Q: The target is a DUF6477 family protein from Planktomarina: MRHIELRLNTLKRPKLMLEAARNGLASYDPSRHLPGLLGGSLHRSKTGQLDCLLDIEETYNRLRKEKRAEYSPARHIRYLIAILAEYSSLKKT

The starting nanobody, numbered sequentially along its chain, is: EVQLVESGGGLVQTGDSLRLSCAASGSDSLILLMAWFRQAPGKQRELVARVTLPGRTAYADFAKVRFTISRDTAKQTVYLQMSSLRPEDTAVYYCAVLDEDGHYWGQGTQVTVSS

A model of the two together, with the target as the first chain:
Amino acid sequence: MRHIELRLNTLKRPKLMLEAARNGLASYDPSRHLPGLLGGSLHRSKTGQLDCLLDIEETYNRLRKEKRAEYSPARHIRYLIAILAEYSSLKKT
Amino acid sequence: EVQLVESGGGLVQTGDSLRLSCAASGSDSLILLMAWFRQAPGKQRELVARVTLPGRTAYADFAKVRFTISRDTAKQTVYLQMSSLRPEDTAVYYCAVLDEDGHYWGQGTQVTVSS
């Protein structure tokens, strides 16, 4: 938990991108969406899953900052939605 | 479709080292993550290690000290360097890839560690 909180507290992203991610929370369903985001890399623990989401999200943020042609804002926002939702769920349990 | 070609498995003695490799081809989208899983007889398939495109790694607890995952992005190849092998490492080792369209598995390579 402390490790995940530190990573999230140092997460700096454009304000509009974070707003788009927050707006997507209502439609997010982990049983439907998480397998497509993590694939065969699933950890047994929720913290391991969240670390993996953060590592993949970092890839998209790097692509965005470098203005790479393969960057997909839609996919980037999907990872941000999952990160916000899974962290909120972990705190409430 | 993504094609995965694994190599490097075999029969070795306790304390030995092995290097597994897996080359991916046929992906039309960004490869986000490459990983190694293993499945011992009678057990569920479990993550050994994974690495993301910029090189961030994670390991299962049993692998943190003895195994190293690495990736050659230009060749789309992932490696698992296994050191100080023990009989409990005996398993089929599977390469896995996640791209933007799905996730894919290799056929697996057997690693057997004798006493």
């Amino acid at each position: 938990m402390r490790h995940i909180e530190l990573r999230l507290n140092t997460l700096k992203r454009p304000k509009l991108m974070l707003e788009a991610a927050r707006n997507g929370l209502a439609s997010y369903d982990p049983s439907r969406h998480l397998p497509g985001l993590l694939g065969g890399s699933l950890h047994r623990s929720k913290t391991g899953q969240l670390d993996c989401l953060l590592d993949i999200e970092e890839t998209y943020n790097r692509l965005r900052k470098e203005k790479r042609a393969e960057y997909s804002p839609a996919r980037h926002i999907r990872y941000l939605i999952a990160i916000l939702a899974e962290y909120s769920s972990l705190k409430k349990t | 479709e993504v094609q995965l070609v694994e190599s490097g498995g075999g029969l070795v003695q306790t304390g030995d080292s092995l290097r597994l490799s897996c080359a991916a081809s046929g992906s039309d989208s960004l490869i986000l993550l490459m990983a190694w899983f293993r499945q011992a007889p009678g057990k569920q398939r479990e993550l050994v290690a994974r690495v993301t495109l910029p090189g961030r790694t994670a390991y299962a607890d049993f692998a943190k000290v003895r195994f190293t995952i690495s990736r050659d992005t230009a060749k789309q190849t992932v490696y698992l360097q296994m050191s100080s092998l023990r009989p409990e490492d005996t398993a089929v080792y599977y390469c896995a890839v996640l791209d933007e369209d799905g996730h894919y598995w290799g056929q697996g390579t057997q690693v057997t560690v004798s006493s």

A: Every outcome here is a prediction, drawn from complexes that are modeled rather than measured.

Q: What happens with Leu30 to Tyr in CDR1 and Thr52 to Pro in CDR2? Leu30 grazes the target's Leu63 and Glu70, and Thr52 rests on its Asp55.

A: The variant ranks far lower than the starting design, which remains the template. No reliable pose emerges. Proline may distort CDR2, or tyrosine may be too bulky, but the pair cannot be separated.

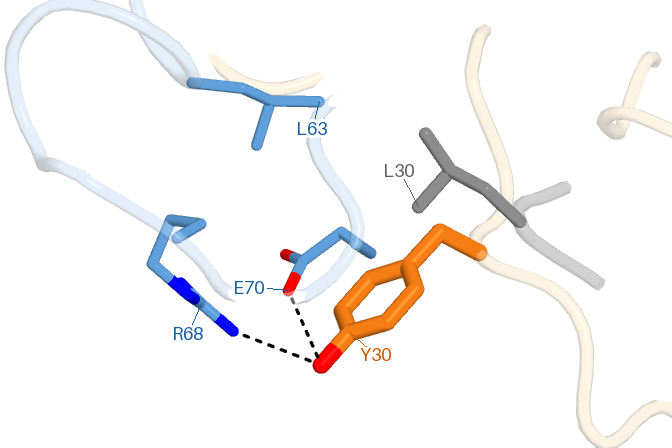
Leu30 to Tyr near the target's Leu63, Arg68 and Glu70, with the old side chain gray, the new one orange and target residues blue. These views use one predicted model apiece and draw its polar contacts as dashes; the discussion ignores those that don't recur across predictions.

Q: And Arg50 to His with Pro54 to Gly, both in CDR2? Arg50 lies against the target's Cys52 and Asp55, forming a salt bridge with the latter, while Pro54 touches Thr59.

A: The predicted effect is strongly negative. His50 keeps Cys52 but offers Asp55 only a hydrogen bond. Gly54 gives up Thr59 and hydrogen-bonds to the target's Arg62 through its backbone, and the binder's Leu32 loses Ile56. Both the missing charge pair and a floppier loop could contribute.

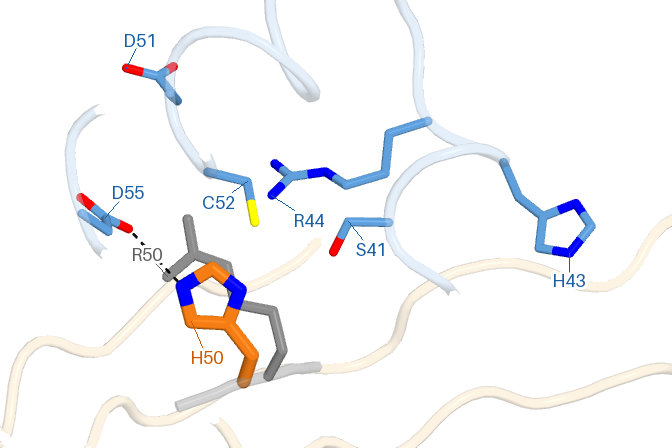
Arg50 to His beside the target's His43, Asp51, Cys52 and Asp55.

Q: How about Thr52 to Tyr with Leu98 to Trp? Thr52 sits on the target's Asp55, and Leu98, in CDR3, meets its Leu38.

A: This is predicted to impair binding severely. The model finds no dependable placement, perhaps because one or both rings are too large for the space.

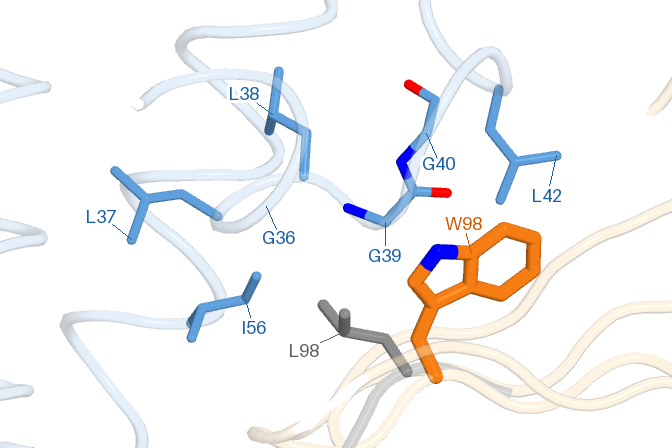
Leu98 to Trp near the target's Leu37, Leu38, Gly39 and Leu42.

Q: What does Asp28 to Thr do? This CDR1 residue has no lasting contact with the target.

A: It ranks higher and becomes the template. Thr28 makes no lasting contact either, so the interface does not explain the gain. Removing a negative charge or altering the loop's shape might matter.

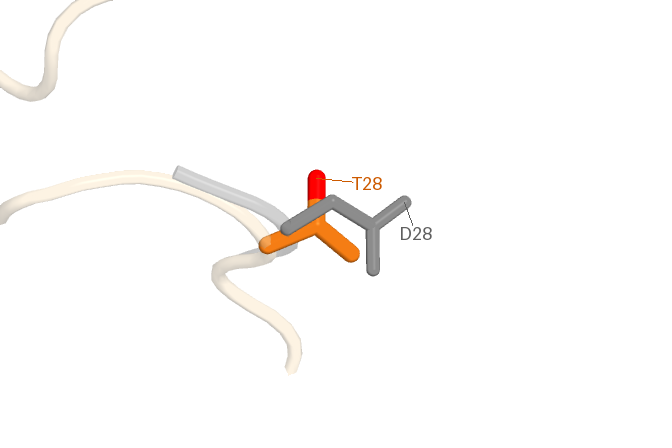
Asp28 to Thr, with no target residue close enough to be drawn.

Q: With Thr28 in place, what about Leu30 to Phe and Thr52 to Tyr? Leu30 brushes the target's Leu63, and Thr52 still leans on Asp55.

A: The pair is expected to reduce affinity sharply, and no trustworthy pose is found. Tyr52 has now appeared in two such variants with different partners, which suggests crowding against the target's helix, though it does not clear Phe30.

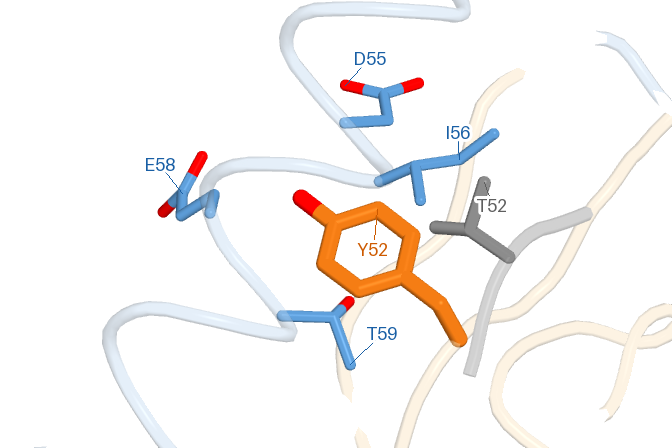
Thr52 to Tyr beside the target's Asp55, Ile56, Glu58 and Thr59.

Q: Suppose Leu32 goes to Val and Thr52 to Glu. Leu32, in CDR1, nestles against the target's Ile56 and Tyr60, and Thr52 against Asp55.

A: That ranks far below the template, again without a settled pose. Valine may be too short for the hydrophobic patch, and glutamate would put a negative charge beside Asp55. Either could be responsible.

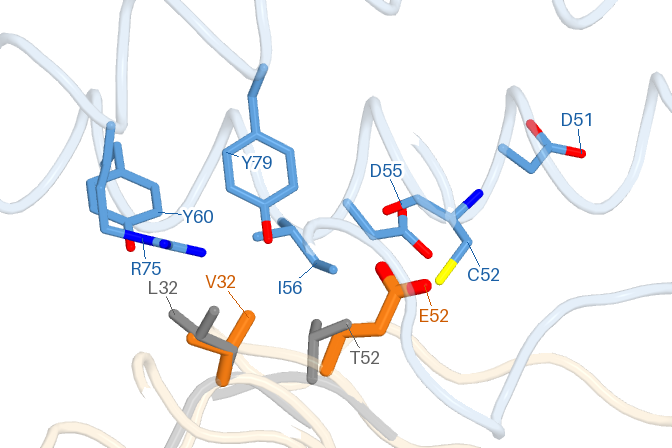
Leu32 to Val and Thr52 to Glu, laid onto the template's pose, near the target's Asp55, Ile56 and Tyr60.

Q: And Leu32 to Gln alone, at that same contact with the target's Ile56 and Tyr60?

A: The predicted effect is large and negative. Gln32 holds Ile56 but loses Tyr60. The binder's Thr52 gains a hydrogen bond to Asp55, while Arg50 stops packing against it. This single mutation isolates position 32, and the likely lesson is that a polar amide is a poor substitute for leucine on this hydrophobic surface.

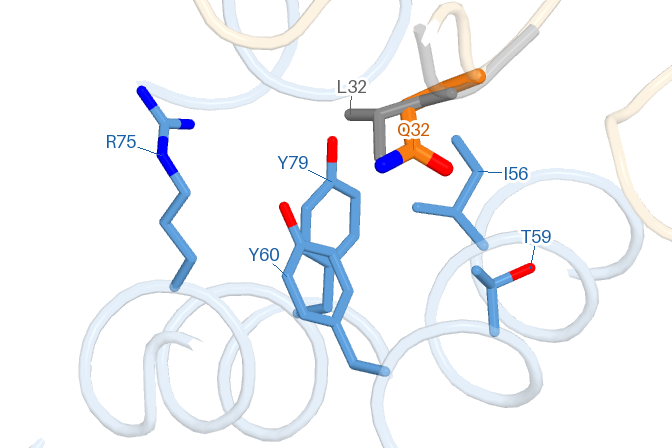
Leu32 to Gln among the target's Ile56, Thr59, Tyr60 and Tyr79.

Q: What of Arg50 to Glu with Glu100 to Asp? Arg50 pairs with the target's Asp55 and touches Cys52. Glu100, in CDR3, hydrogen-bonds to its Tyr60 and holds Arg75 through packing, a salt bridge and a backbone hydrogen bond.

A: Together they are predicted to impair binding greatly. Glu50 pairs with the target's Arg44 instead, and the shorter Asp100 retains only the backbone bond to Arg75. The binder's Arg56 also loses its salt bridge to Glu58. The new contacts apparently cannot make up for dismantling the original charge network.

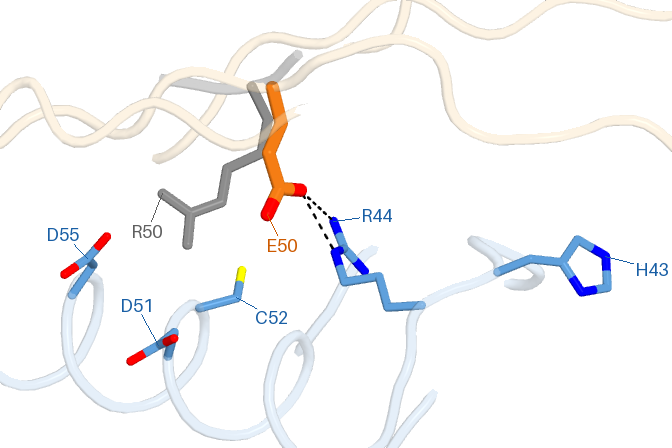
Arg50 to Glu near the target's Arg44, Asp51, Cys52 and Asp55.

Q: How does Ala96 to Gly fare? It sits at the base of CDR3, with no steady hold on the target.

A: It ranks about level with the template and is not kept. Gly96 has no steady contact either, so the methyl group seems to matter little here.

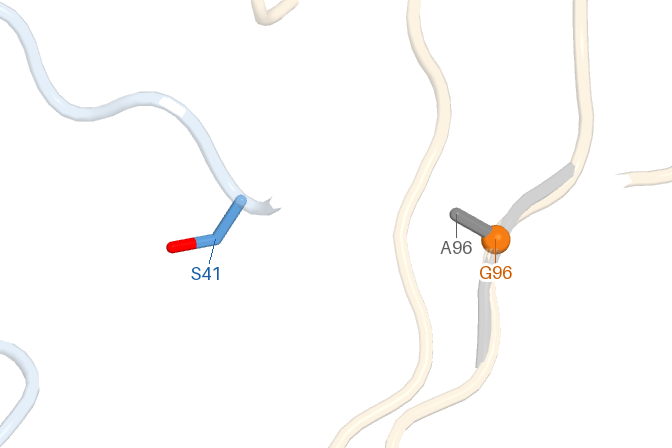
Ala96 to Gly near the target's Ser41.

Q: And Thr28 to Ser with His103 to Asp? Thr28 stays clear of the target, while His103, in CDR3, lies on its Gly39.

A: The predicted effect is neutral, so the template stands. Ser28 also stays clear. Asp103 keeps Gly39 and adds a hydrogen bond to the backbone of the target's Gly40, and the binder's Leu47 picks up Arg44. An exposed hydrogen bond may gain little, since water can supply the same thing.

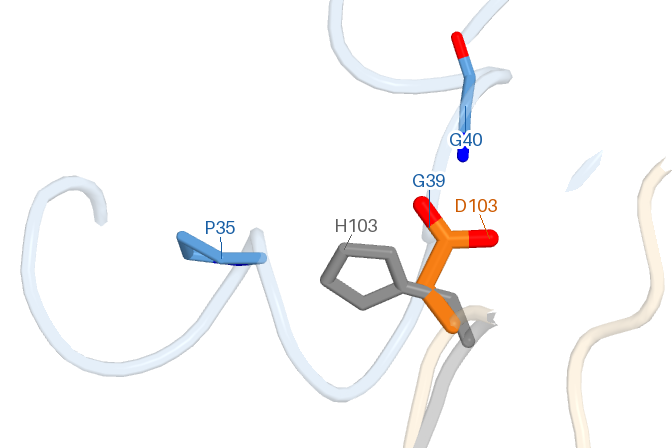
His103 to Asp beside the target's Pro35, Gly39 and Gly40.

Q: What about Leu53 to Glu, where CDR2 touches the target's Thr59?

A: Expected affinity is essentially unchanged, and Leu53 stays. Glu53 keeps Thr59 and forms a salt bridge with the target's Arg62. The cost of stripping water from both charges may cancel the benefit.

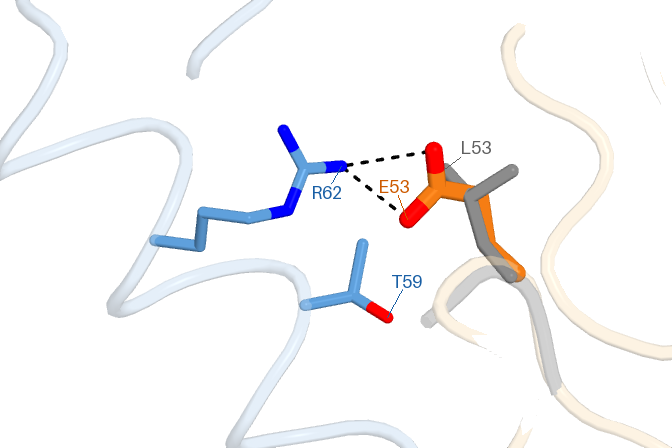
Leu53 to Glu with the target's Thr59 and Arg62.

Q: What comes of Leu33 to Ile and His103 to Leu? In the template, Leu33 of CDR1 only skims the target's Cys52 and Ile56, and His103 rests on Gly39.

A: This variant is predicted to improve binding, and both mutations enter the template. Ile33 packs against the target's Leu42 and Ile56, Leu103 keeps Gly39, and the binder's Arg50 gains a hydrogen bond to His43. Isoleucine's branching may fill the hydrophobic space better, although Leu103 could share the credit.

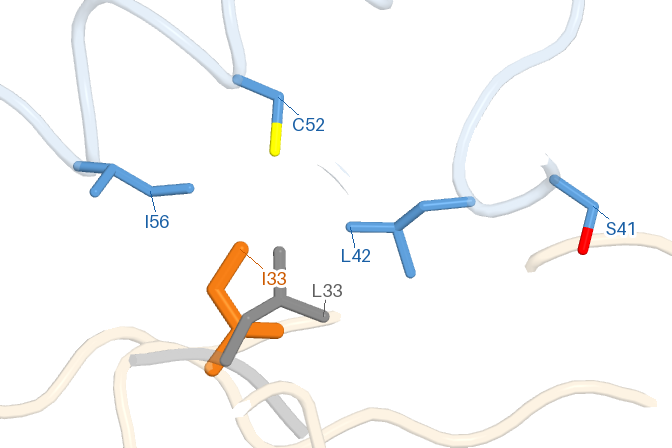
Leu33 to Ile among the target's Ser41, Leu42, Cys52 and Ile56.

Q: From there, what about Arg50 to His with Leu103 to Trp? Arg50 now contacts the target's His43, Cys52 and Asp55, and Leu103 covers Gly39.

A: It ranks much lower, and the pose shifts. His50 touches Cys52 and hydrogen-bonds to Asp55, without the salt bridge. Trp103 lies on the target's Leu38 and Gly39 and hydrogen-bonds to the backbone of Gly36 and Leu37. Meanwhile the binder's Leu32 slides from Ile56 toward Thr59 and Leu63, and Ile33 and Phe37 lose Leu42. The large ring, the loss of arginine or both may pull the hydrophobic contacts out of register.

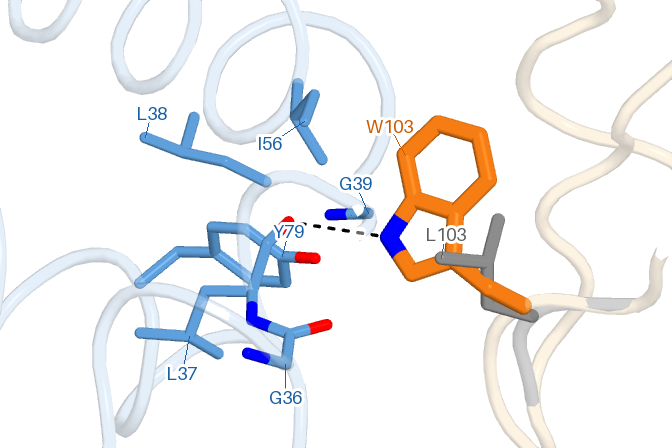
Leu103 to Trp, with the old binder laid onto the new pose, near the target's Gly36, Leu37, Leu38 and Gly39.

Q: And Leu32 to Phe with Leu98 to Ala? These leucines meet the target's Ile56 and Tyr60, and its Leu38, respectively.

A: A steep reduction in affinity is expected, and the model cannot place the binder with confidence. Phenylalanine may overfill one site while alanine leaves a gap at the other, so being hydrophobic is probably not enough without the matching size.

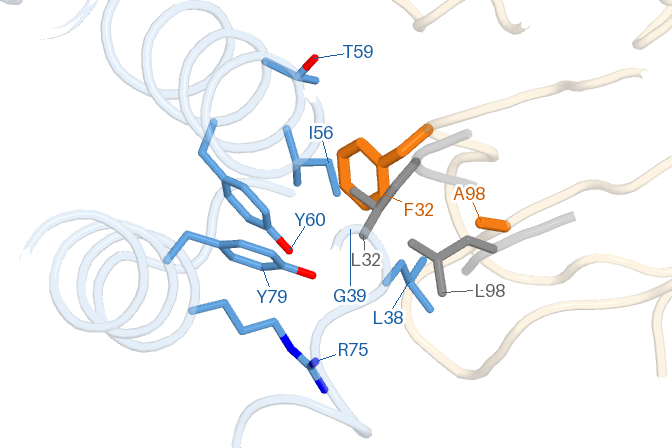
Leu32 to Phe and Leu98 to Ala near the target's Leu38, Ile56 and Tyr60.

Q: What happens with Thr52 to Ser and Pro54 to Leu? The old residues lie on the target's Asp55 and Thr59, respectively.

A: The predicted effect is positive, and this becomes the template. Ser52 only grazes Asp55 and Thr59, while Leu54 spreads across the target's Glu58, Thr59 and Arg62. The binder's Ile33 adds packing on Cys52, and Arg50 on His43. Leucine plausibly covers the nonpolar stems of those helix side chains while serine lets the loop settle, but neither mutation is seen alone.

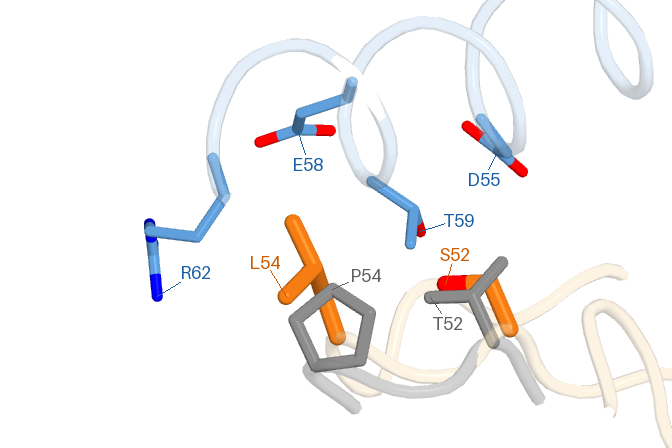
Pro54 to Leu and Thr52 to Ser along the target's Asp55, Glu58, Thr59 and Arg62.

Q: And Arg56 to Asn, in CDR2? Arg56 touches the target's Asp55 and forms a salt bridge with Glu58, but also sits near its positively charged Arg7.

A: The ranking hardly moves, so Arg56 is retained. Asn56 keeps only the Asp55 contact. Losing an attraction and a repulsion together may roughly balance out.

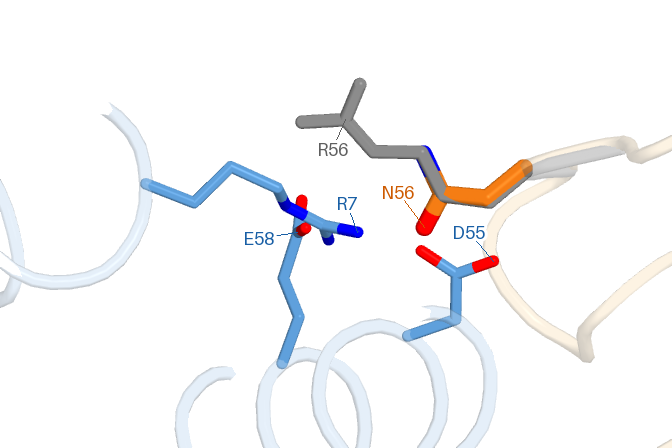
Arg56 to Asn near the target's Arg7, Asp55 and Glu58.

Q: Which design comes out best overall?

A: The one carrying Asp28 to Thr, Leu33 to Ile, Thr52 to Ser, Pro54 to Leu and His103 to Leu. It ranks far above the start, with a confidently modeled interface: EVQLVESGGGLVQTGDSLRLSCAASGSTSLILIMAWFRQAPGKQRELVARVSLLGRTAYADFAKVRFTISRDTAKQTVYLQMSSLRPEDTAVYYCAVLDEDGLYWGQGTQVTVSS

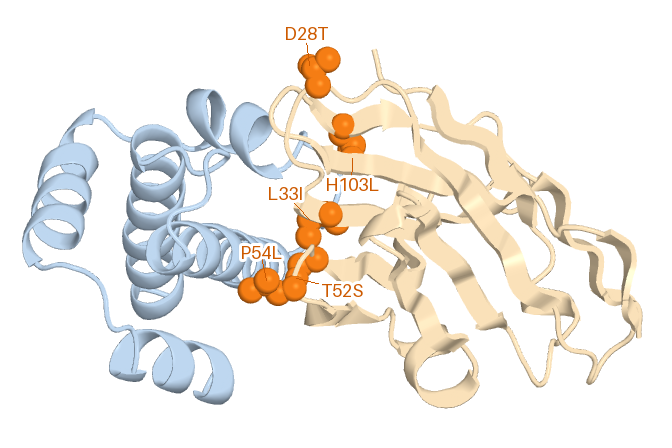
The whole final complex, with the target pale blue, the binder pale orange and the side chains that differ from the start as orange spheres.

Q: What does this target want from a binder?

A: The predictions favor well-fitted aliphatic side chains: Leu32 on the target's Ile56 and Tyr60, Ile33 on Leu42, Cys52 and Ile56, Leu54 on Glu58, Thr59 and Arg62, Leu98 on Leu38, and Leu103 on Gly39. They also favor two long charged anchors, Arg50 pairing with the target's Asp51 and Asp55, and Glu100 holding its Arg75 and Tyr60. Binder position 52 does best small, and position 28 prefers threonine to aspartate for reasons the contacts leave open. Salt bridges from binder positions 53 and 56 appear optional.

The clearest thing to avoid is a polar replacement such as glutamine for Leu32. The predictions also disfavor replacing Arg50, shortening Glu100, resizing Leu32 or Leu98, and putting proline, tyrosine or glutamate at 52, though all of those warnings rest on paired mutations.